Biochemist: The target is bacterial 6-carboxy-5,6,7,8-tetrahydropterin synthase: MFKITVQKNFSASHIIRGYPGECGRLHGHNWKVKVVVKTEKLDRYGMAIDFKEISEILNDIIEKVDHYHLNDIPPFDKEQPTAENIAKFFYDEVKQRLSGREGVEIDFVEIWETEKYSAIYQEL

The starting nanobody, numbered sequentially, is: EVQLVESGGGLVQPGRSLTLSCAASGFTIDNFALGWYRQAPGKQRELVAAIVDKHTSYADSVKGRFTISRDNAKNSIYLQMNSLRPEDTALYYCAAGDLDTGESYWGQGTQVTVSS

Co-folded model of the target and the binder:
Amino acid sequence: MFKITVQKNFSASHIIRGYPGECGRLHGHNWKVKVVVKTEKLDRYGMAIDFKEISEILNDIIEKVDHYHLNDIPPFDKEQPTAENIAKFFYDEVKQRLSGREGVEIDFVEIWETEKYSAIYQEL
Amino acid sequence: EVQLVESGGGLVQPGRSLTLSCAASGFTIDNFALGWYRQAPGKQRELVAAIVDKHTSYADSVKGRFTISRDNAKNSIYLQMNSLRPEDTALYYCAAGDLDTGESYWGQGTQVTVSS
């Protein structure tokens, strides 16, 4: 089993709708996104997947959210934009973009809201 | 000291326009998410407009009628409110969220009353 990790940051605001504390107010973070993909086999160059390819996939997704108010970005117009749901959003987006790749699949996404706290989304 | 000071509220007739201003001091608005909240009597505070960098967003109830803008040189945020309705009557708060630290600030609010 080989695993490839790519990390990037984006800045976005969010509100946890109806929450009585600070999270229910206009609030921003420098989010960190960690994407891990896995494979059983390497190609003829000894690579699971080119880092540039995963990086470009992640950049495309980040362009949808970077410097936006997340609550307006589907699915967050209906779901709470928590770190947990943001992790699932990135997971689903990466999974879709990898669906035509043989032997390479997403393992998990980890979202840091701060340097101390993160949420992971993974499908077993 | 961080302050947000709203101005431009008042009494207006339905169908008229009003521009709210918010002056920020103690920080530069460049790396902030900026917005306008309103709170009507007996209701919860709701976000009506936000701007992050150049990207704007609006509550469904105000889309097409309200426009948020920013002027980084004047360190100010604006809300243009057109085609005002009695339902827009509320206390309007300017809000700012630091994209780096996650700290949130808001002002004292300015009253908008839409009435015949």

Structural biologist: All structures and outcomes here are computed, with none confirmed by experiment.

Biochemist: What do the binder edits Lys54→Arg, Leu99→Met, Gly102→Asp and Ser104→Glu do in the first round?

Structural biologist: They give a poorer predicted binder. Originally, Leu99 touches target Ala12 and Gly28 and bonds backbone to backbone with Asn30, while binder Ser104 hydrogen-bonds to target Leu26's backbone. The variant has no reliable pose, so the cause is unclear.

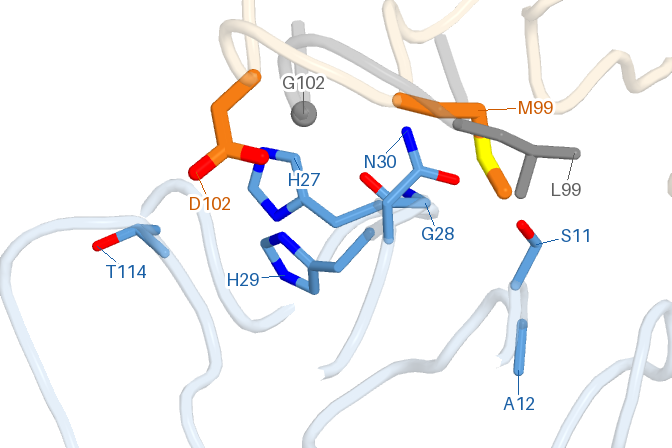
Leu99→Met and Gly102→Asp near target Gly28 and Asn30, with old side chains gray, new ones orange and target residues blue. Here and below, any dashes link polar atoms that lie close in one sampled model; the text follows the consensus of the predictions, so the two can differ.

Biochemist: And Gly102→Asp with Ser104→Leu?

Structural biologist: This is predicted to bind worse, with no dependable placement. Gly102 grazes target His27 and Gly28, where aspartate may not fit, and leucine lacks serine's hydrogen-bonding hydroxyl.

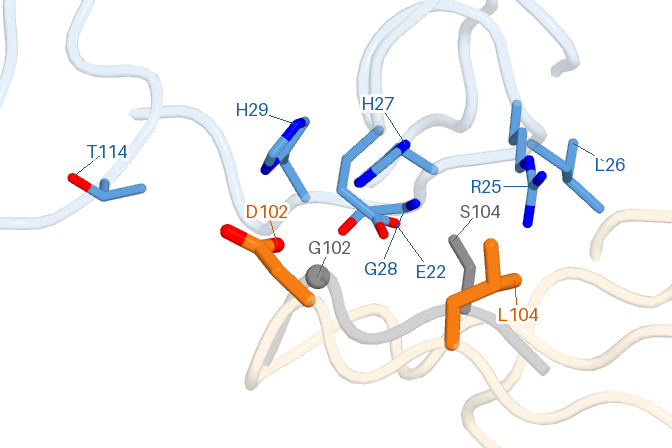
Gly102→Asp and Ser104→Leu near target Leu26, His27 and Gly28.

Biochemist: What about Gly35→Ser and Ser57→Thr?

Structural biologist: Binding is far less likely, by the model. Gly35 skims target Leu26, and Ser57 hydrogen-bonds to target Asp72. Added bulk may crowd either spot, but the new pose is uncertain.

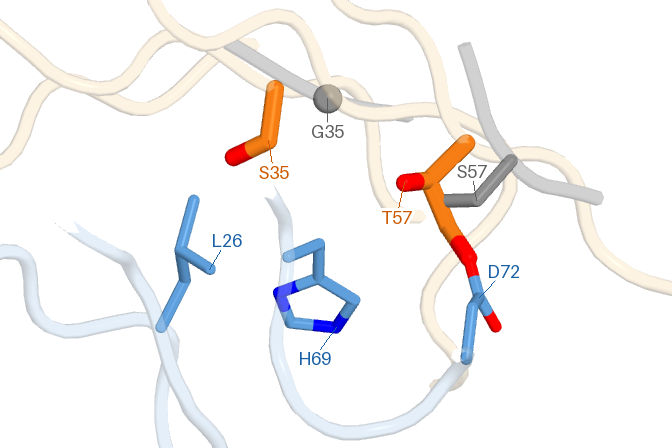
Ser57→Thr and Gly35→Ser near target Leu26 and Asp72.

Biochemist: How do Val52→Leu and Asp100→Glu fare?

Structural biologist: The result is a better predicted binder and becomes the parent sequence. In CDR2, valine touches target His67, Tyr68 and His69; the longer leucine keeps His67 and reaches Ala12 instead of the other two. Glu100 preserves the hydrogen bond to target Asn30. Neither edit is tested alone.

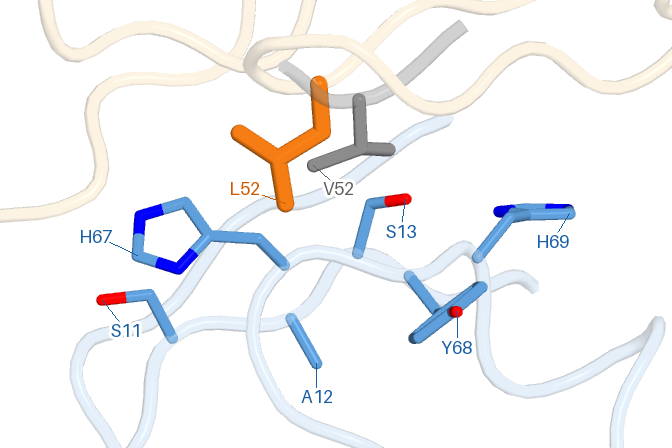
Val52→Leu near target Ala12, His67 and Tyr68.

Biochemist: Next, Gly97→Phe, Leu99→Met, Glu100→Asp and Ser104→Glu?

Structural biologist: This is expected to be a stronger binder, and it is now the parent sequence. Phe97 lays a ring against target His27 and Gly28, where glycine offers almost nothing. Glu104 trades hydrogen bonds to target Leu26 and His27 for a salt bridge with the positively charged Arg25.

Met99 adds target Ala12 but loses the backbone bond to Asn30, which binder Asp100 still hydrogen-bonds. Met99 and Glu104 also appear in the losing first round, so their value may depend on their neighbors.

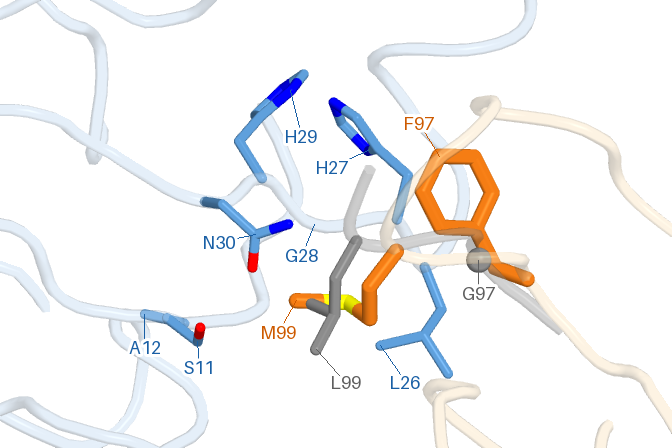
Leu99→Met and Gly97→Phe near target Ala12, His27 and Gly28.

Biochemist: What comes of Leu52→Val and Phe97→Ser?

Structural biologist: A poorer predicted binder. Valine exchanges target Ala12 for Tyr68. Serine still touches target His27 and hydrogen-bonds to Gly28's backbone, but new polar bonds apparently fail to repay the lost nonpolar bulk.

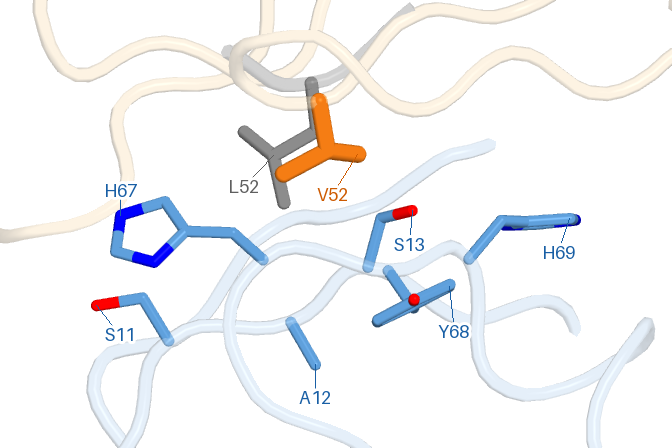
Leu52→Val near target Ala12, His67 and Tyr68.

Biochemist: And Leu52→Ile, Phe97→Ser, Met99→Phe and Glu104→Ser?

Structural biologist: That combination is predicted to bind worse. Phe99 gains target Ser11, and Ile52 moves from target Ala12 to Ser13 and His69. Losing both the ring at 97 and the salt bridge to target Arg25 may outweigh those additions.

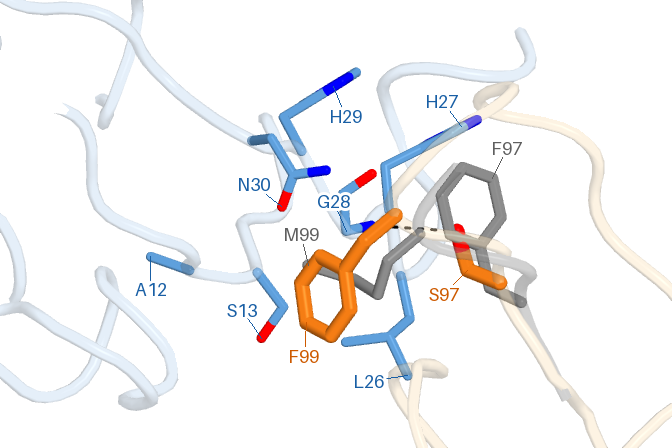
Met99→Phe and Phe97→Ser near target Ala12, His27 and Gly28.

Biochemist: What about Leu52→Ile with Asp53→Leu?

Structural biologist: It is expected to be a much weaker binder. Both positions still touch target His67, and isoleucine swaps target Ala12 for Ser13. Such small contact changes don't explain the drop.

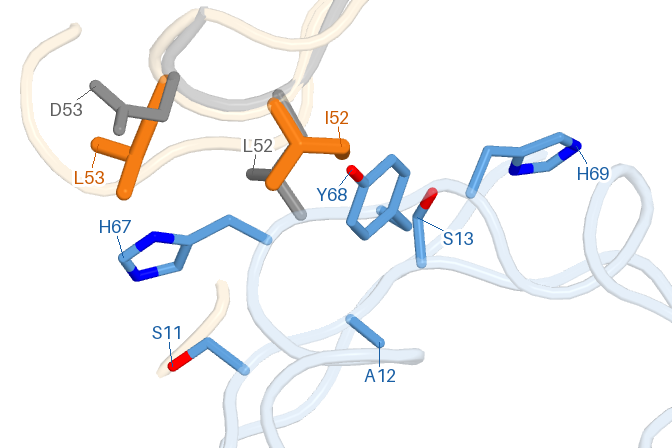
Leu52→Ile and Asp53→Leu near target Ser13 and His67.

Biochemist: How does the round with Gly35→Ala, Asp53→Thr, Thr56→Ile and Ser57→Met go?

Structural biologist: The variant is far less likely to bind, by the model, and cannot be placed reliably. Methionine lacks the hydroxyl that bonds to target Asp72, which is one possible cause.

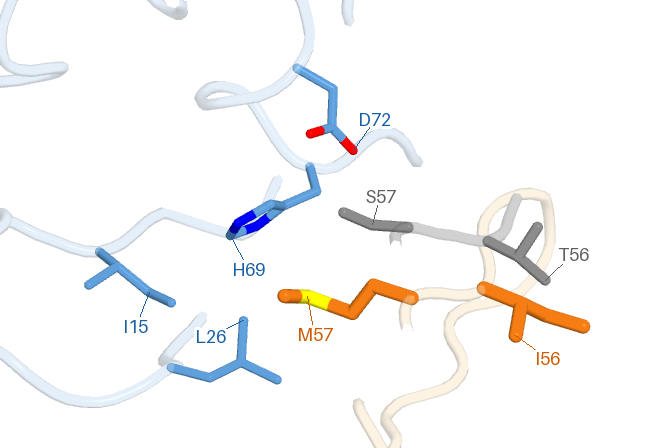
Ser57→Met and Thr56→Ile near target His69 and Asp72.

Biochemist: Then Ala50→Trp, Leu52→Met, Thr56→Leu and Ser57→Arg?

Structural biologist: They make a much poorer predicted binder. Arg57 forms a salt bridge with target Asp72 and Trp50 reaches target His27, but the pose shifts. Binder Tyr37 loses its packing against target Leu26, as does Phe97 against target Gly28. The larger side chains may push the nanobody out of position.

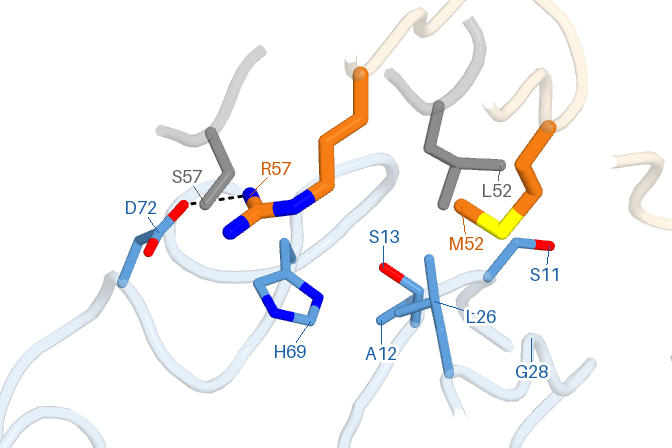
Leu52→Met and Ser57→Arg near target Ala12, His69 and Asp72.

Biochemist: What do His55→Asp and Asp100→Asn do?

Structural biologist: The design is predicted to bind far worse, with no trustworthy pose. His55 rests against target His67 and Tyr68 and hydrogen-bonds to both, which a short, charged aspartate probably cannot reproduce. The edit at 100, beside target Asn30, could also contribute.

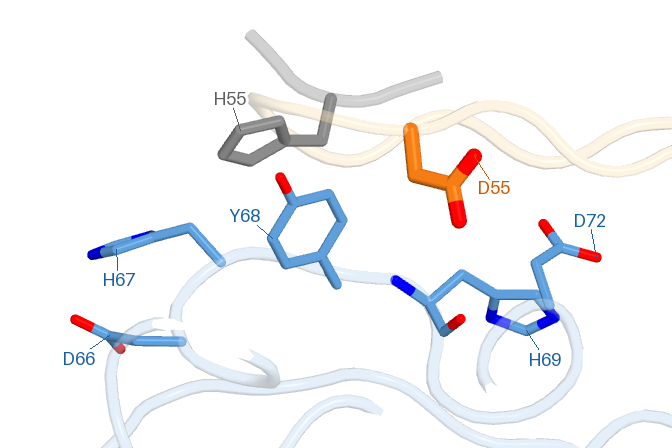
His55→Asp near target His67 and Tyr68.

Biochemist: And Leu34→Lys with Ser57→Asn?

Structural biologist: A much weaker binder is expected, and its placement is uncertain. Leu34 hardly meets the target and normally faces a nanobody's core, where charge is costly. Asn57 may also disturb the bond to target Asp72.

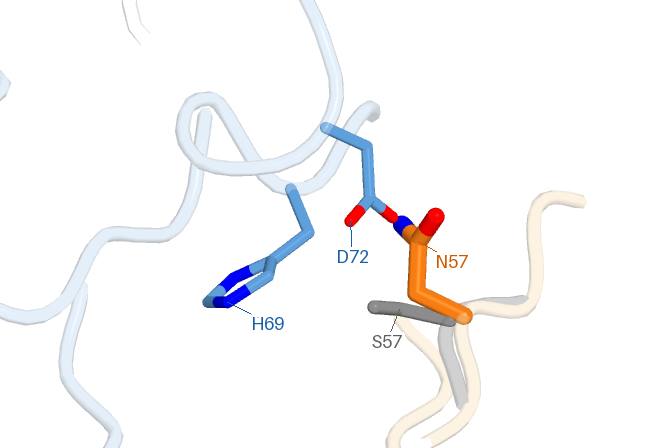
Ser57→Asn near target His69 and Asp72, with the variant laid onto the parent sequence's pose.

Biochemist: How about Lys54→Arg, Phe97→Ser, Met99→Phe and Glu104→Asn?

Structural biologist: By the model, this is much less likely to bind. Position 54 makes no lasting contact either way. Phe99 extends to target Ser11 and His67, but that seemingly cannot offset removing the ring at 97 and the charge pair with target Arg25.

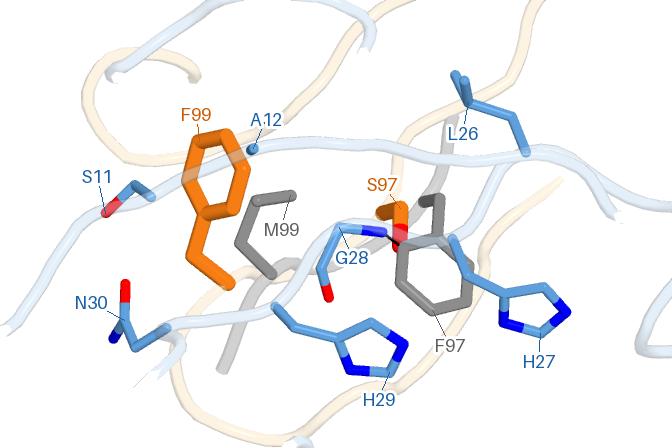
Met99→Phe and Phe97→Ser near target Ser11, His27 and Gly28.

Biochemist: What follows from Met99→Leu and Glu104→Trp?

Structural biologist: A far poorer predicted binder, without a credible pose. Leucine is accommodated at 99 in earlier designs, so suspicion falls on tryptophan, which is bulky and cannot form a salt bridge with target Arg25.

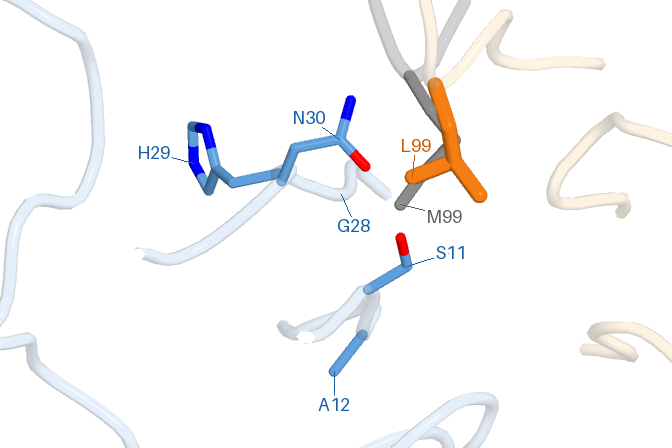
Met99→Leu near target Ala12, Gly28 and His29.

Biochemist: And Asp30→Ser, Phe97→Ser, Met99→Phe and Glu104→Asn?

Structural biologist: Together they are predicted to bind much worse. Binder position 30 stays off the interface, Ser97 bonds to target Gly28's backbone, and Asn104 bonds to target Leu26's backbone instead of pairing with Arg25. The same CDR3 trio also loses heavily alongside Lys54→Arg, which points to the trio.

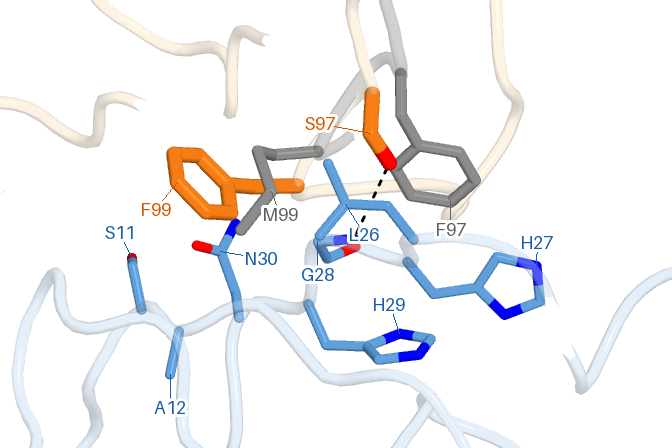
Met99→Phe and Phe97→Ser near target Gly28, His29 and Asn30.

Biochemist: What happens with Ser57→Asp and Met99→Asp?

Structural biologist: The variant is expected to be a far weaker binder. It adopts a different pose, with Asp57 pairing with target Arg17 and Asp99 bonding to target His27. Carboxylates plausibly suit neither original site: one faces the target's acidic Asp72, and the other replaces nonpolar packing at Ala12.

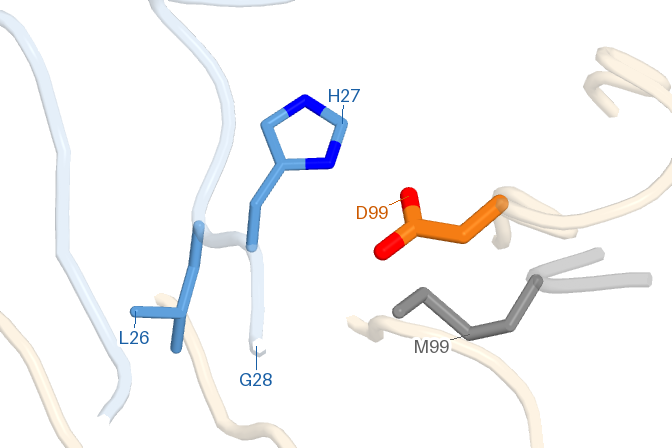
Met99→Asp near target His27, with the old binder laid onto the new pose.

Biochemist: Next, Leu52→Tyr, Met99→Val, Asp100→Phe and Glu104→Asp?

Structural biologist: Binding becomes much less likely, by the model, and no clear pose emerges. Phenylalanine's side chain cannot hydrogen-bond to target Asn30, tyrosine may crowd target His67, and the shorter residues at 99 and 104 may miss their partners.

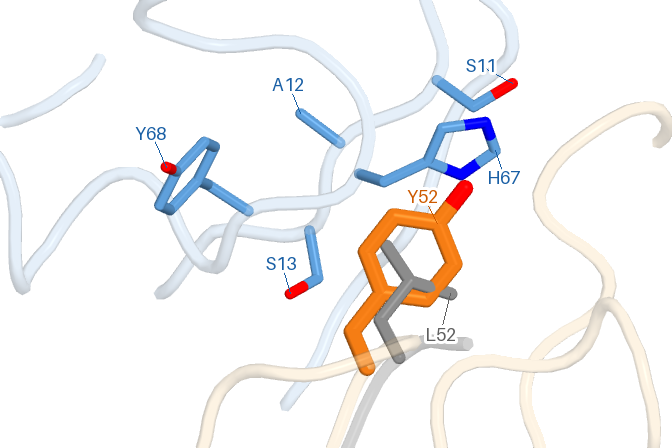
Leu52→Tyr near target Ala12 and His67.

Biochemist: What about Leu52→Ile, Phe97→Asp, Met99→Phe and Glu104→Leu?

Structural biologist: That is a much poorer predicted binder, although Ile52 and Phe99 touch more of the target. Leu104 meets target Arg25 without complementing its charge, and Asp97 puts a charge beside target His27 in place of the ring. Binder Tyr37 also loses its packing against target Leu26.

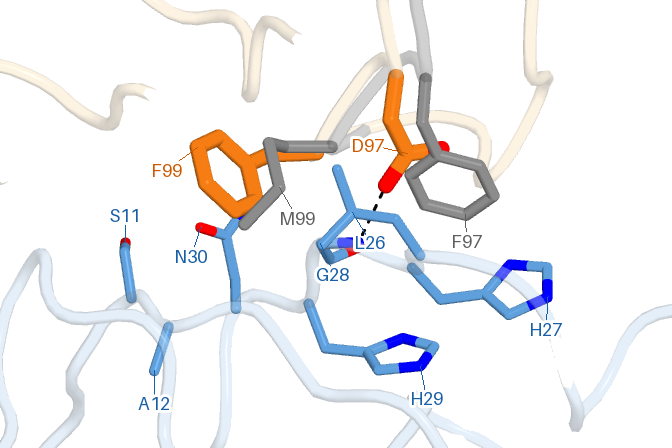
Met99→Phe and Phe97→Asp near target Leu26, His27 and Gly28.

Biochemist: Which design comes out best overall?

Structural biologist: The parent sequence from round five, carrying Val52→Leu, Gly97→Phe, Leu99→Met and Ser104→Glu. It is predicted to bind far better than the start, with moderate confidence in its interface: EVQLVESGGGLVQPGRSLTLSCAASGFTIDNFALGWYRQAPGKQRELVAAILDKHTSYADSVKGRFTISRDNAKNSIYLQMNSLRPEDTALYYCAAFDMDTGEEYWGQGTQVTVSS

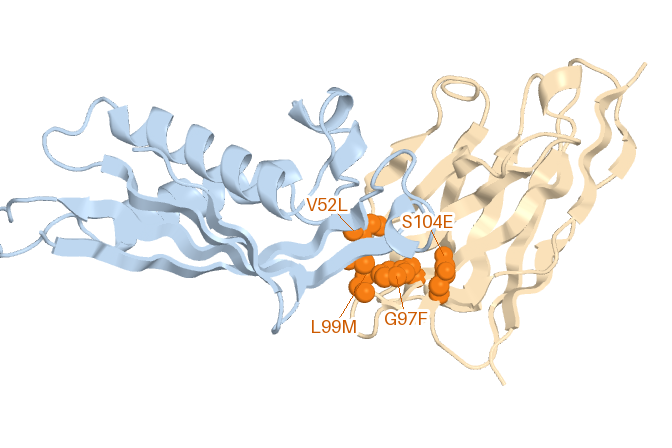
The final complex, with the target pale blue, the binder pale orange and side chains that differ from the start as orange spheres.

Biochemist: So what does this target want from a binder?

Structural biologist: Because edits come in groups, individual roles are inferred. In CDR3, the predictions favor an aromatic ring at 97 against target His27 and Gly28, a flexible nonpolar chain at 99 across target Ala12, Gly28 and His29, a hydrogen-bonding acid at 100 for target Asn30, and glutamate at 104 for target Arg25.

In CDR2, they favor Leu52, Asp53 and His55 around target His67, and a small serine at 57 for target Asp72. Framework Tyr37, Leu47 and Trp106 cover target Leu26, Ile15 and Arg25, respectively.

They disfavor enlarging Ser57, replacing Phe97 with a small polar residue and giving up Glu104's salt bridge, even when other edits add contacts.